# Mutating a minibinder against a DUF86 domain protein

The binder covers a mostly helical surface near the C-terminal end of its target, a DUF86 domain-containing protein from Cytophagales. Aliphatic side chains there are interspersed with histidines, tyrosines and asparagines, with charged residues at the margins. The binder, 79 residues long, lays its second helix across this patch, with its first helix alongside.

Target: MTPGEDLVHLQNIAQNILEIEGYLQEVDDYDNFTTDEADRAMIYDLLGQIGVAASLLSDDFKNQYEEIDFRVLESLRNAAYNEEMEIYHHPVWHIISKDLPYIREKIFDVKTKLEEQMDIEGGNTI

Starting binder: MTEKEKALKKIKELSEEAYELLEKVEEDESEKSRTFTFAVYVKQINIGAGYKNGELSDDEAIEALENIVEAIEEVIEEL

Folding the sequences together gives this model.
Amino acid sequence: MTPGEDLVHLQNIAQNILEIEGYLQEVDDYDNFTTDEADRAMIYDLLGQIGVAASLLSDDFKNQYEEIDFRVLESLRNAAYNEEMEIYHHPVWHIISKDLPYIREKIFDVKTKLEEQMDIEGGNTI
Amino acid sequence: MTEKEKALKKIKELSEEAYELLEKVEEDESEKSRTFTFAVYVKQINIGAGYKNGELSDDEAIEALENIVEAIEEVIEEL
Repeated sequence: MTPGEDLVHLQNIAQNILEIEGYLQEVDDYDNFTTDEADRAMIYDLLGQIGVAASLLSDDFKNQYEEIDFRVLESLRNAAYNEEMEIYHHPVWHIISKDLPYIREKIFDVKTKLEEQMDIEGGNTI
Repeated sequence: MTEKEKALKKIKELSEEAYELLEKVEEDESEKSRTFTFAVYVKQINIGAGYKNGELSDDEAIEALENIVEAIEEVIEEL
């Protein structure tokens, strides 16, 4: 798997985080999150897509960029299975409201490093 | 109360205990505490999925959640 494919998967992760953050600009109340079934289902699906994208990253990439625990991110792919179970709404809410800002920051840092690596390996002309 | 209903009640109780304990870890506000908390919440999601899709029995899900509660309590003692 090439660094370019890993970059695409990182971009997908970032896009899904931004969509979740867009939701949070309009909803910052746990009670509203728990009662709005359509938006809640969307959030669980977006988290699942983050997990799928993380699972598609190469092993070499995941070993190189240890500042993100990609195995934890990959595990989010199961989030959509839990949408209807009330006991998981608090963990999901915490993730989207408290954890994702730090994850997004790390994702952008790694994306920058990967882009720099690709410039070096791409053999930029003089 | 059926055995299934007893198991679901216990799973709910352990999950609620875990998030209440994690609030104490979050008060630390360190990156280490945030990393731990994120990993624990994701683990709870995976236990739920495994239980729902039949990969974990009632007892396996309960034991996994009990282990989570114990891990959080150990972290709190170190704060």

All structures and binding effects here are computed, not measured. Each trial mutates the incumbent, the best design so far, and is compared with it. Of the residues named below, those numbered 72 or higher are the target's and the rest are the binder's.

## Trial 1: Y19Q

Y19, on the first helix, rests against the target's H90. According to the prediction, Y19Q makes the binder better at holding the target. Glutamine keeps the contact and adds a hydrogen bond to H90, suggesting that a flexible amide suits this histidine better than a bulky ring. Y19Q is carried forward.

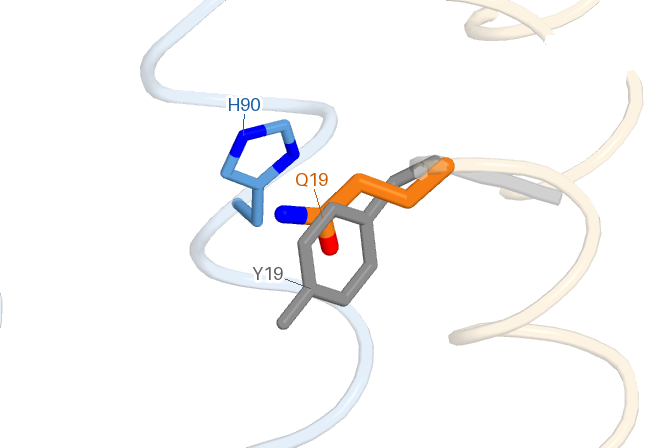
Y19Q beside H90, with the old side chain in gray, the new one in orange and target residues in blue. Each close-up shows one of several predicted models, with close polar atoms joined by dashes; the text counts only contacts that most of the models share.

## Trial 2: F38A/Q44S

On the second helix, F38 nestles among V72, L73, I95, D99 and I103, while Q44 grazes Y88 and P91. With F38A/Q44S, the modelled association seems to deteriorate. S44 meets Y88, but A38 only brushes D99, and the binder's E31 loses its salt bridge to K106. Emptying a largely hydrophobic pocket is the likely cost, though the mutations are not separated.

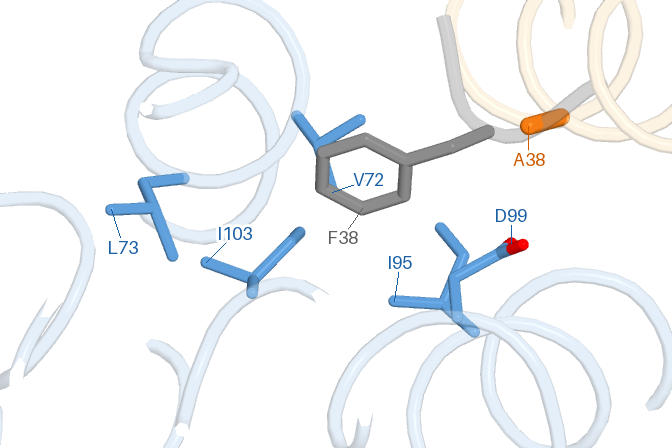
F38A with target residues V72, L73, I95, D99 and I103.

## Trial 3: T35N/I47M

T35 has no steady target contact, and I47 just reaches Y88. All told, the T35N/I47M variant is predicted to bind about as strongly as the incumbent. M47 settles against Y88 and N35 skims K106, while the binder's N46 loses a hydrogen bond to the S75 backbone. These changes may cancel or matter little. The incumbent stays.

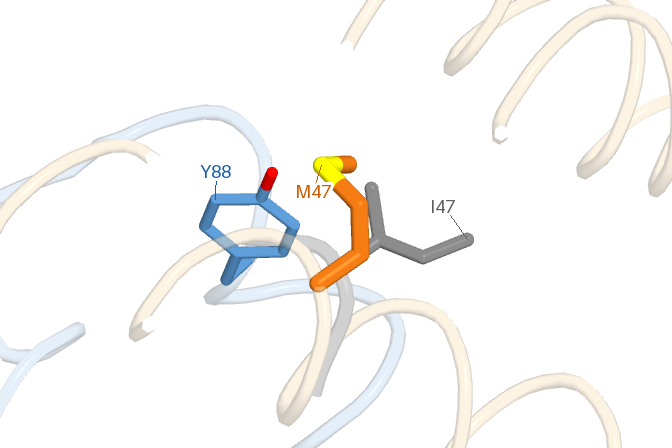
I47M next to the target's Y88.

## Trial 4: E26A/Y41M

E26 hydrogen-bonds to H94, and Y41 lies against H90, P91, H94 and I95. The E26A/Y41M variant's affinity is estimated to be lower than the incumbent's. Alanine gives up the hydrogen bond, and methionine keeps tyrosine's partners except H90. Either loss at the histidines could be responsible.

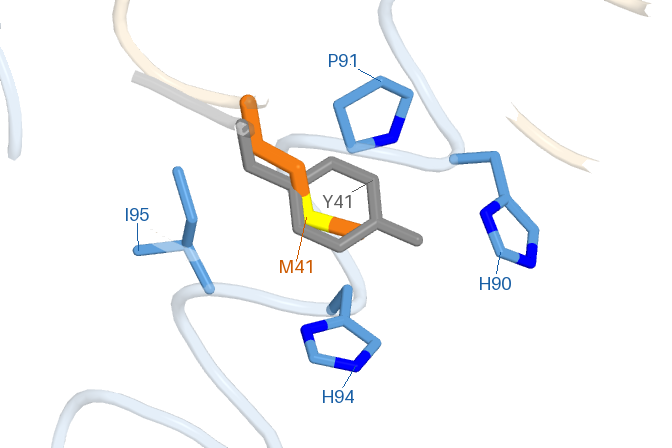
Y41M with target residues H90, P91, H94 and I95.

## Trial 5: L8K/Q19Y

L8 makes no lasting contact with the target, whereas Q19 hydrogen-bonds to H90. L8K/Q19Y: a worse binder, as modelled. K8 also stays clear of the target. The restored tyrosine touches H90 without the hydrogen bond, and the binder's Y41 loses contact with H90. This fits trial 1, although K8 may contribute.

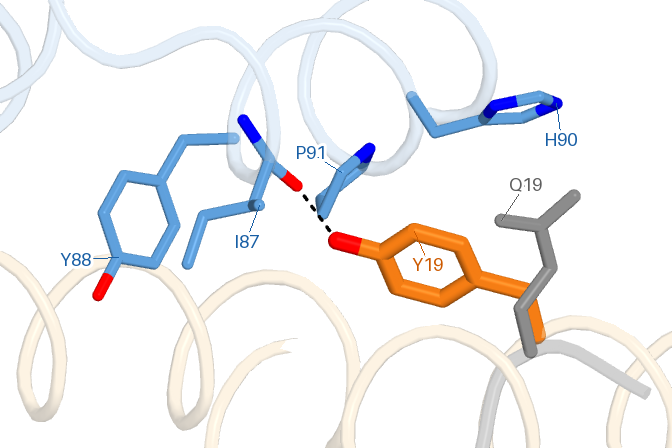
Q19Y with target residues I87, Y88, H90 and P91.

## Trial 6: K12V/Q19Y

K12 leans on I87, and Q19 is hydrogen-bonded to H90. Predicted binding strength for K12V/Q19Y is lower than for the incumbent. Valine still reaches I87, so the visible loss is again glutamine's hydrogen bond, the likelier cause.

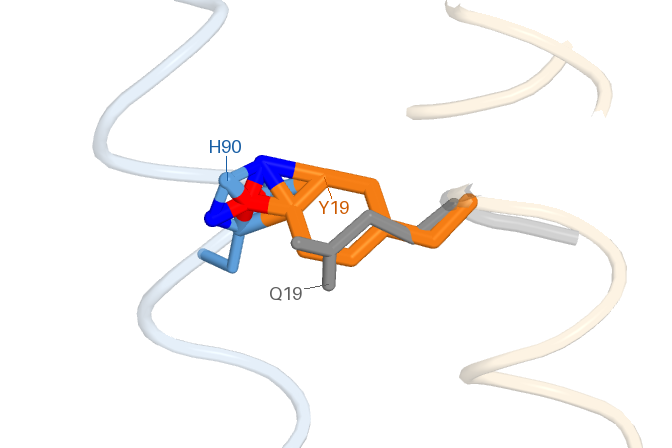
Q19Y beside the target's H90.

## Trial 7: T37V/N53K

T37 lightly touches H94, and N53 lightly touches Y81. According to the prediction, T37V/N53K gives the binder a better hold on the target. The longer K53 lies along Y81 and hydrogen-bonds to N78, and the binder's Q19 gains a hydrogen bond to the I87 backbone. V37 remains marginal to the interface. Lysine's reach is a plausible explanation, but neither mutation is isolated. Both are carried forward.

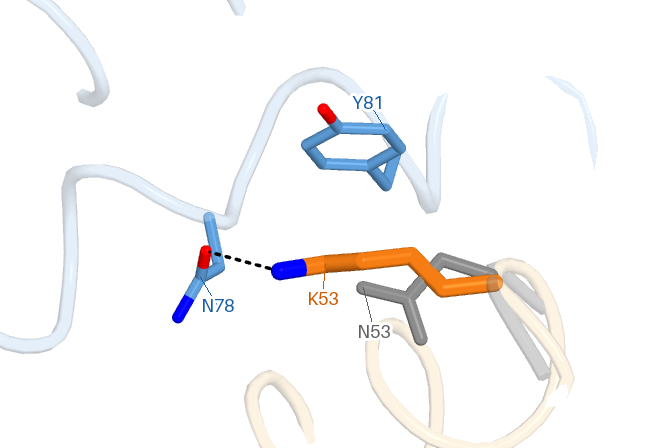
N53K with target residues N78 and Y81.

## Trial 8: A39Q/Y41K

A39 grazes V72. Y41, in this incumbent, hydrogen-bonds to H90 as well as contacting P91, H94 and I95. With A39Q/Y41K, the computed association deteriorates sharply. Yet Q39 meets V72, and K41 forms a hydrogen bond to H94 and a salt bridge with D99, though it abandons H90. New polar contacts may not repay the cost of placing a charge and an amide against nonpolar surface.

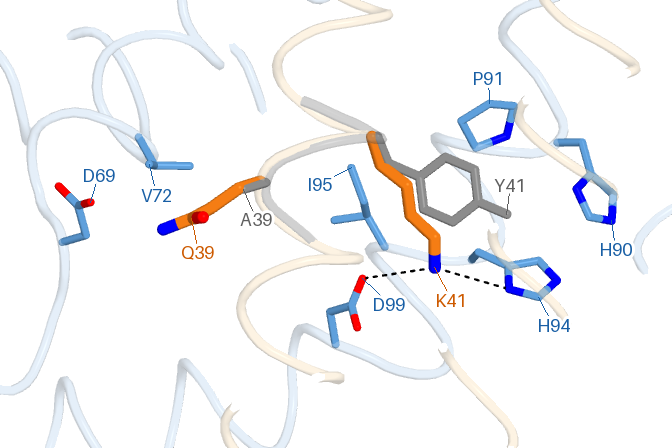
Y41K and A39Q with target residues V72, H90, P91, H94, I95 and D99.

## Trial 9: Y41F

This mutation removes only the hydroxyl from Y41, the residue spanning H90, P91, H94 and I95. All told, the Y41F variant is expected to bind more weakly. The ring keeps its other partners but loses H90, hydrogen bond included. Methionine and lysine also lose H90 here, so tyrosine's advantage probably lies in reaching it.

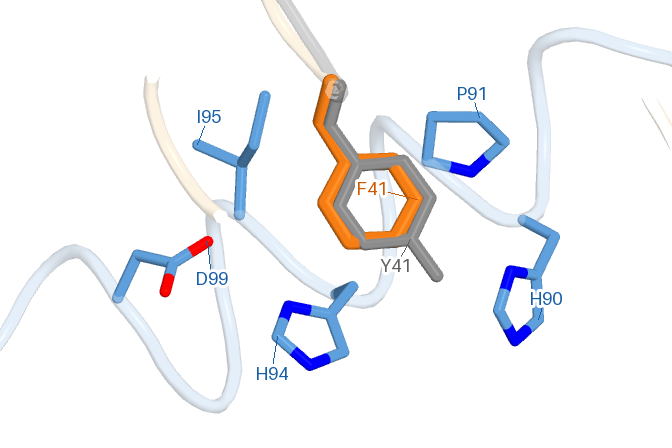
Y41F with target residues H90, P91, H94, I95 and D99.

## Trial 10: E31D

E31, early in the second helix, forms a salt bridge with K106. The E31D variant's affinity is estimated to fall below the incumbent's. Aspartate loses the bridge and merely brushes Y102. The charge is unchanged, but the side chain is apparently too short to deliver it.

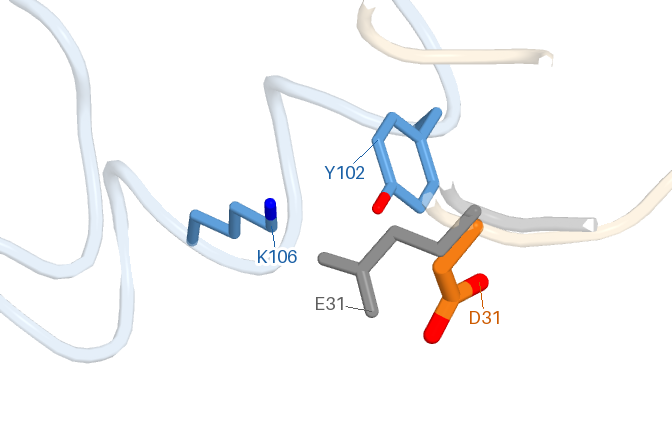
E31D with target residues Y102 and K106.

## Trial 11: R34Q

R34 lies against the ring of Y102. R34Q: a worse binder in the prediction. Glutamine leaves Y102 and has only a faint contact with D99. Arginine's long chain and flat, cationic tip probably suit the aromatic ring better.

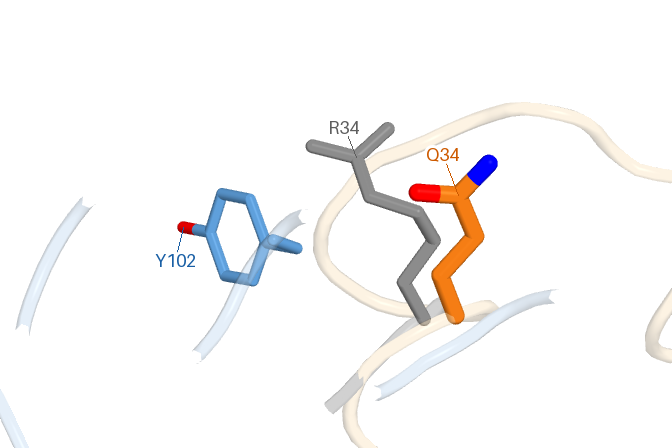
R34Q beside the target's Y102.

## Trial 12: A49E

A49 sits against N78 and Y81, and its backbone hydrogen-bonds to N82. Computed binding strength for A49E is lower than for the incumbent. Glutamate trades these contacts for one with A80, while the binder's I45 and N46 lose hydrogen bonds to N82 and S75. A larger, charged side chain seems to dislodge this closely fitted stretch of helix.

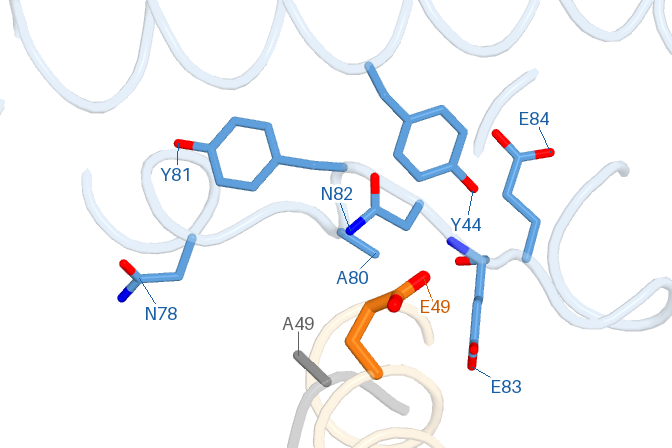
A49E with target residues N78, A80, Y81, N82 and E84.

## Trial 13: V42L/I45A

V42 contacts V72, S75 and L76. I45 contacts A79 and V92, and its backbone hydrogen-bonds to N82. According to the prediction, V42L/I45A makes the binder far worse at holding the target. The complex cannot be modelled reliably, so new contacts are unknown. Leucine might crowd its site and alanine might leave a cavity, but their effects cannot be told apart.

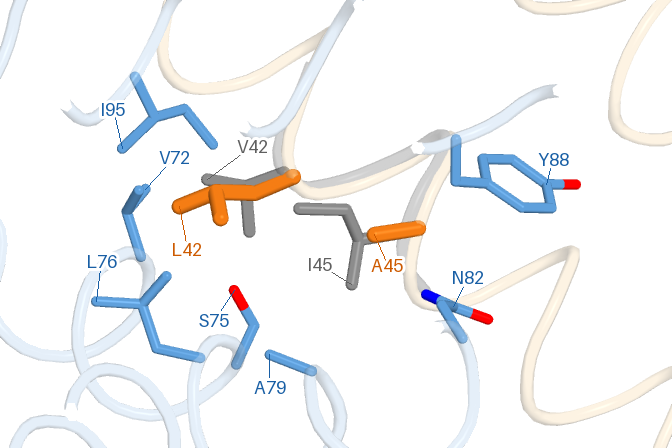
V42L and I45A with target residues V72, S75, L76, A79 and N82.

## Trial 14: K12F/E31F

K12 touches I87, and E31 pairs with K106. With K12F/E31F, the predicted association weakens. Each phenylalanine keeps its predecessor's partner, and the binder's S15 also reaches I87, but the salt bridge is gone. As with E31D, that loss is a likely cause, although F12 may share in it.

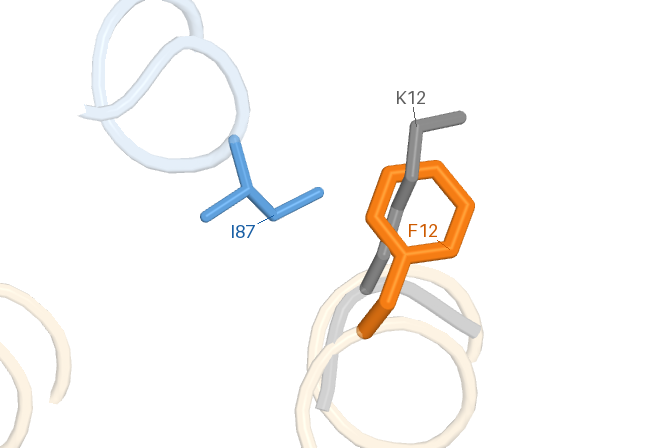
K12F beside the target's I87.

## Trial 15: R34Y

Tyrosine replaces R34, the partner of Y102. All told, the R34Y variant is modelled to bind more weakly. Y34 only skims D99 and Y102. Neither glutamine nor tyrosine reproduces arginine's contact, which suggests that its reach, its charge or both matter.

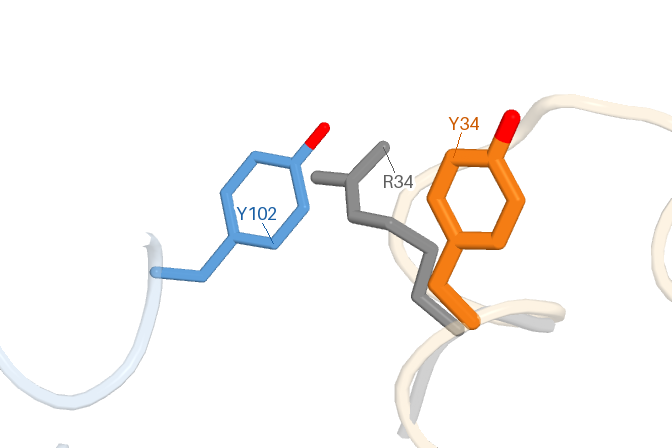
R34Y beside the target's Y102.

## Trial 16: Q19Y/V37T

Q19 now contacts H90 and P91 and hydrogen-bonds to the I87 backbone, while V37 grazes H94. The estimated affinity of Q19Y/V37T, a double reversion, is far lower than the incumbent's. Y19 retains only H90, and the binder's Y41 stops resting against that histidine. T37 grazes H94 as valine does. The size of the drop hints that V37 matters too, but its contacts do not explain why.

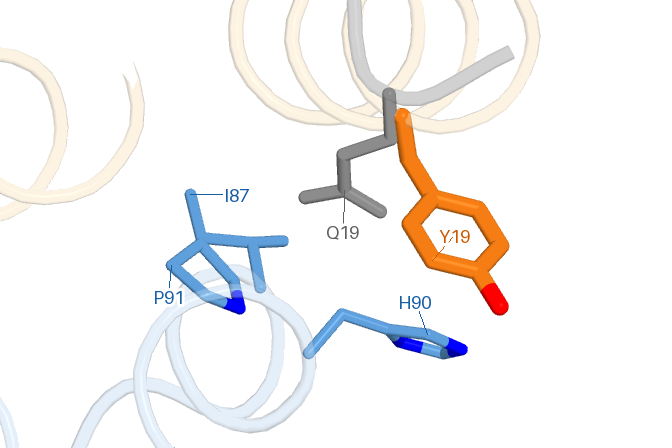
Q19Y with target residues I87, H90 and P91.

## Trial 17: A18I/E26D

A18 has no steady target contact, and E26 both touches and hydrogen-bonds to H94. A18I/E26D: a better binder, as computed. I18 stays off the target, and D26 keeps only the hydrogen bond. The binder's I45 gains P91, but hydrogen bonds to the I87 and S75 backbones disappear. The contacts do not account for the gain, and neither mutation can be credited alone. Both are kept.

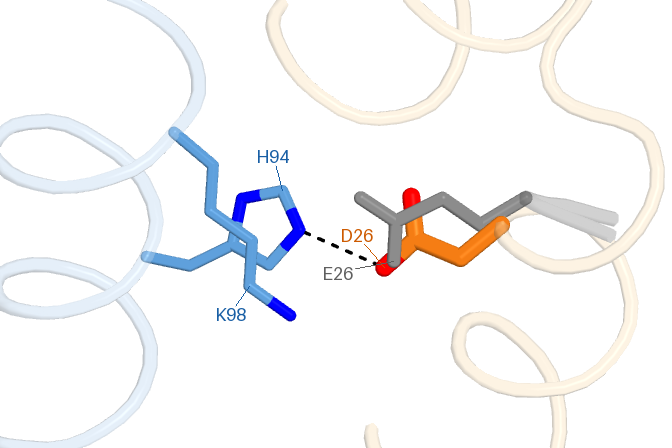
E26D with target residues H94 and K98.

## The resulting design

The best design is A18I/Y19Q/E26D/T37V/N53K. It is predicted to bind far better than the starting binder, with a confidently modelled interface.

Final binder: MTEKEKALKKIKELSEEIQELLEKVDEDESEKSRTFVFAVYVKQINIGAGYKKGELSDDEAIEALENIVEAIEEVIEEL

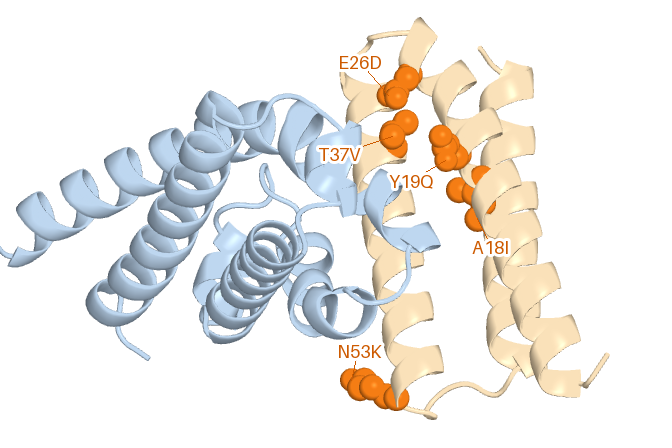
The final complex, with the target in pale blue, the binder in pale orange and side chains that differ from the start as orange spheres.

## What this target wants

The predictions favor a hydrophobic ridge on the binder's second helix: F38 in the pocket around L73, I95 and I103, V42 against V72 and L76, and I45 against A79 and V92. The evidence for these comes from paired mutations. Single mutations support tyrosine at 41, whose hydroxyl reaches H90, and alanine over glutamate at 49, where the backbone approaches N82.

Around that ridge, they favor polar side chains of suitable length: glutamine at 19 for H90, glutamate at 31 for K106 and arginine at 34 for Y102. The best design also has D26 bonded to H94, K52 paired with E84, and K53 reaching N78 and Y81, though none is tested alone. I18 and V37 accompany predicted gains without a clear interface role.

The changes to avoid, as modelled, are shrinking or reshaping the hydrophobic ridge, putting charge at 41 or 49, restoring tyrosine at 19, and giving up the contacts of E31 and R34.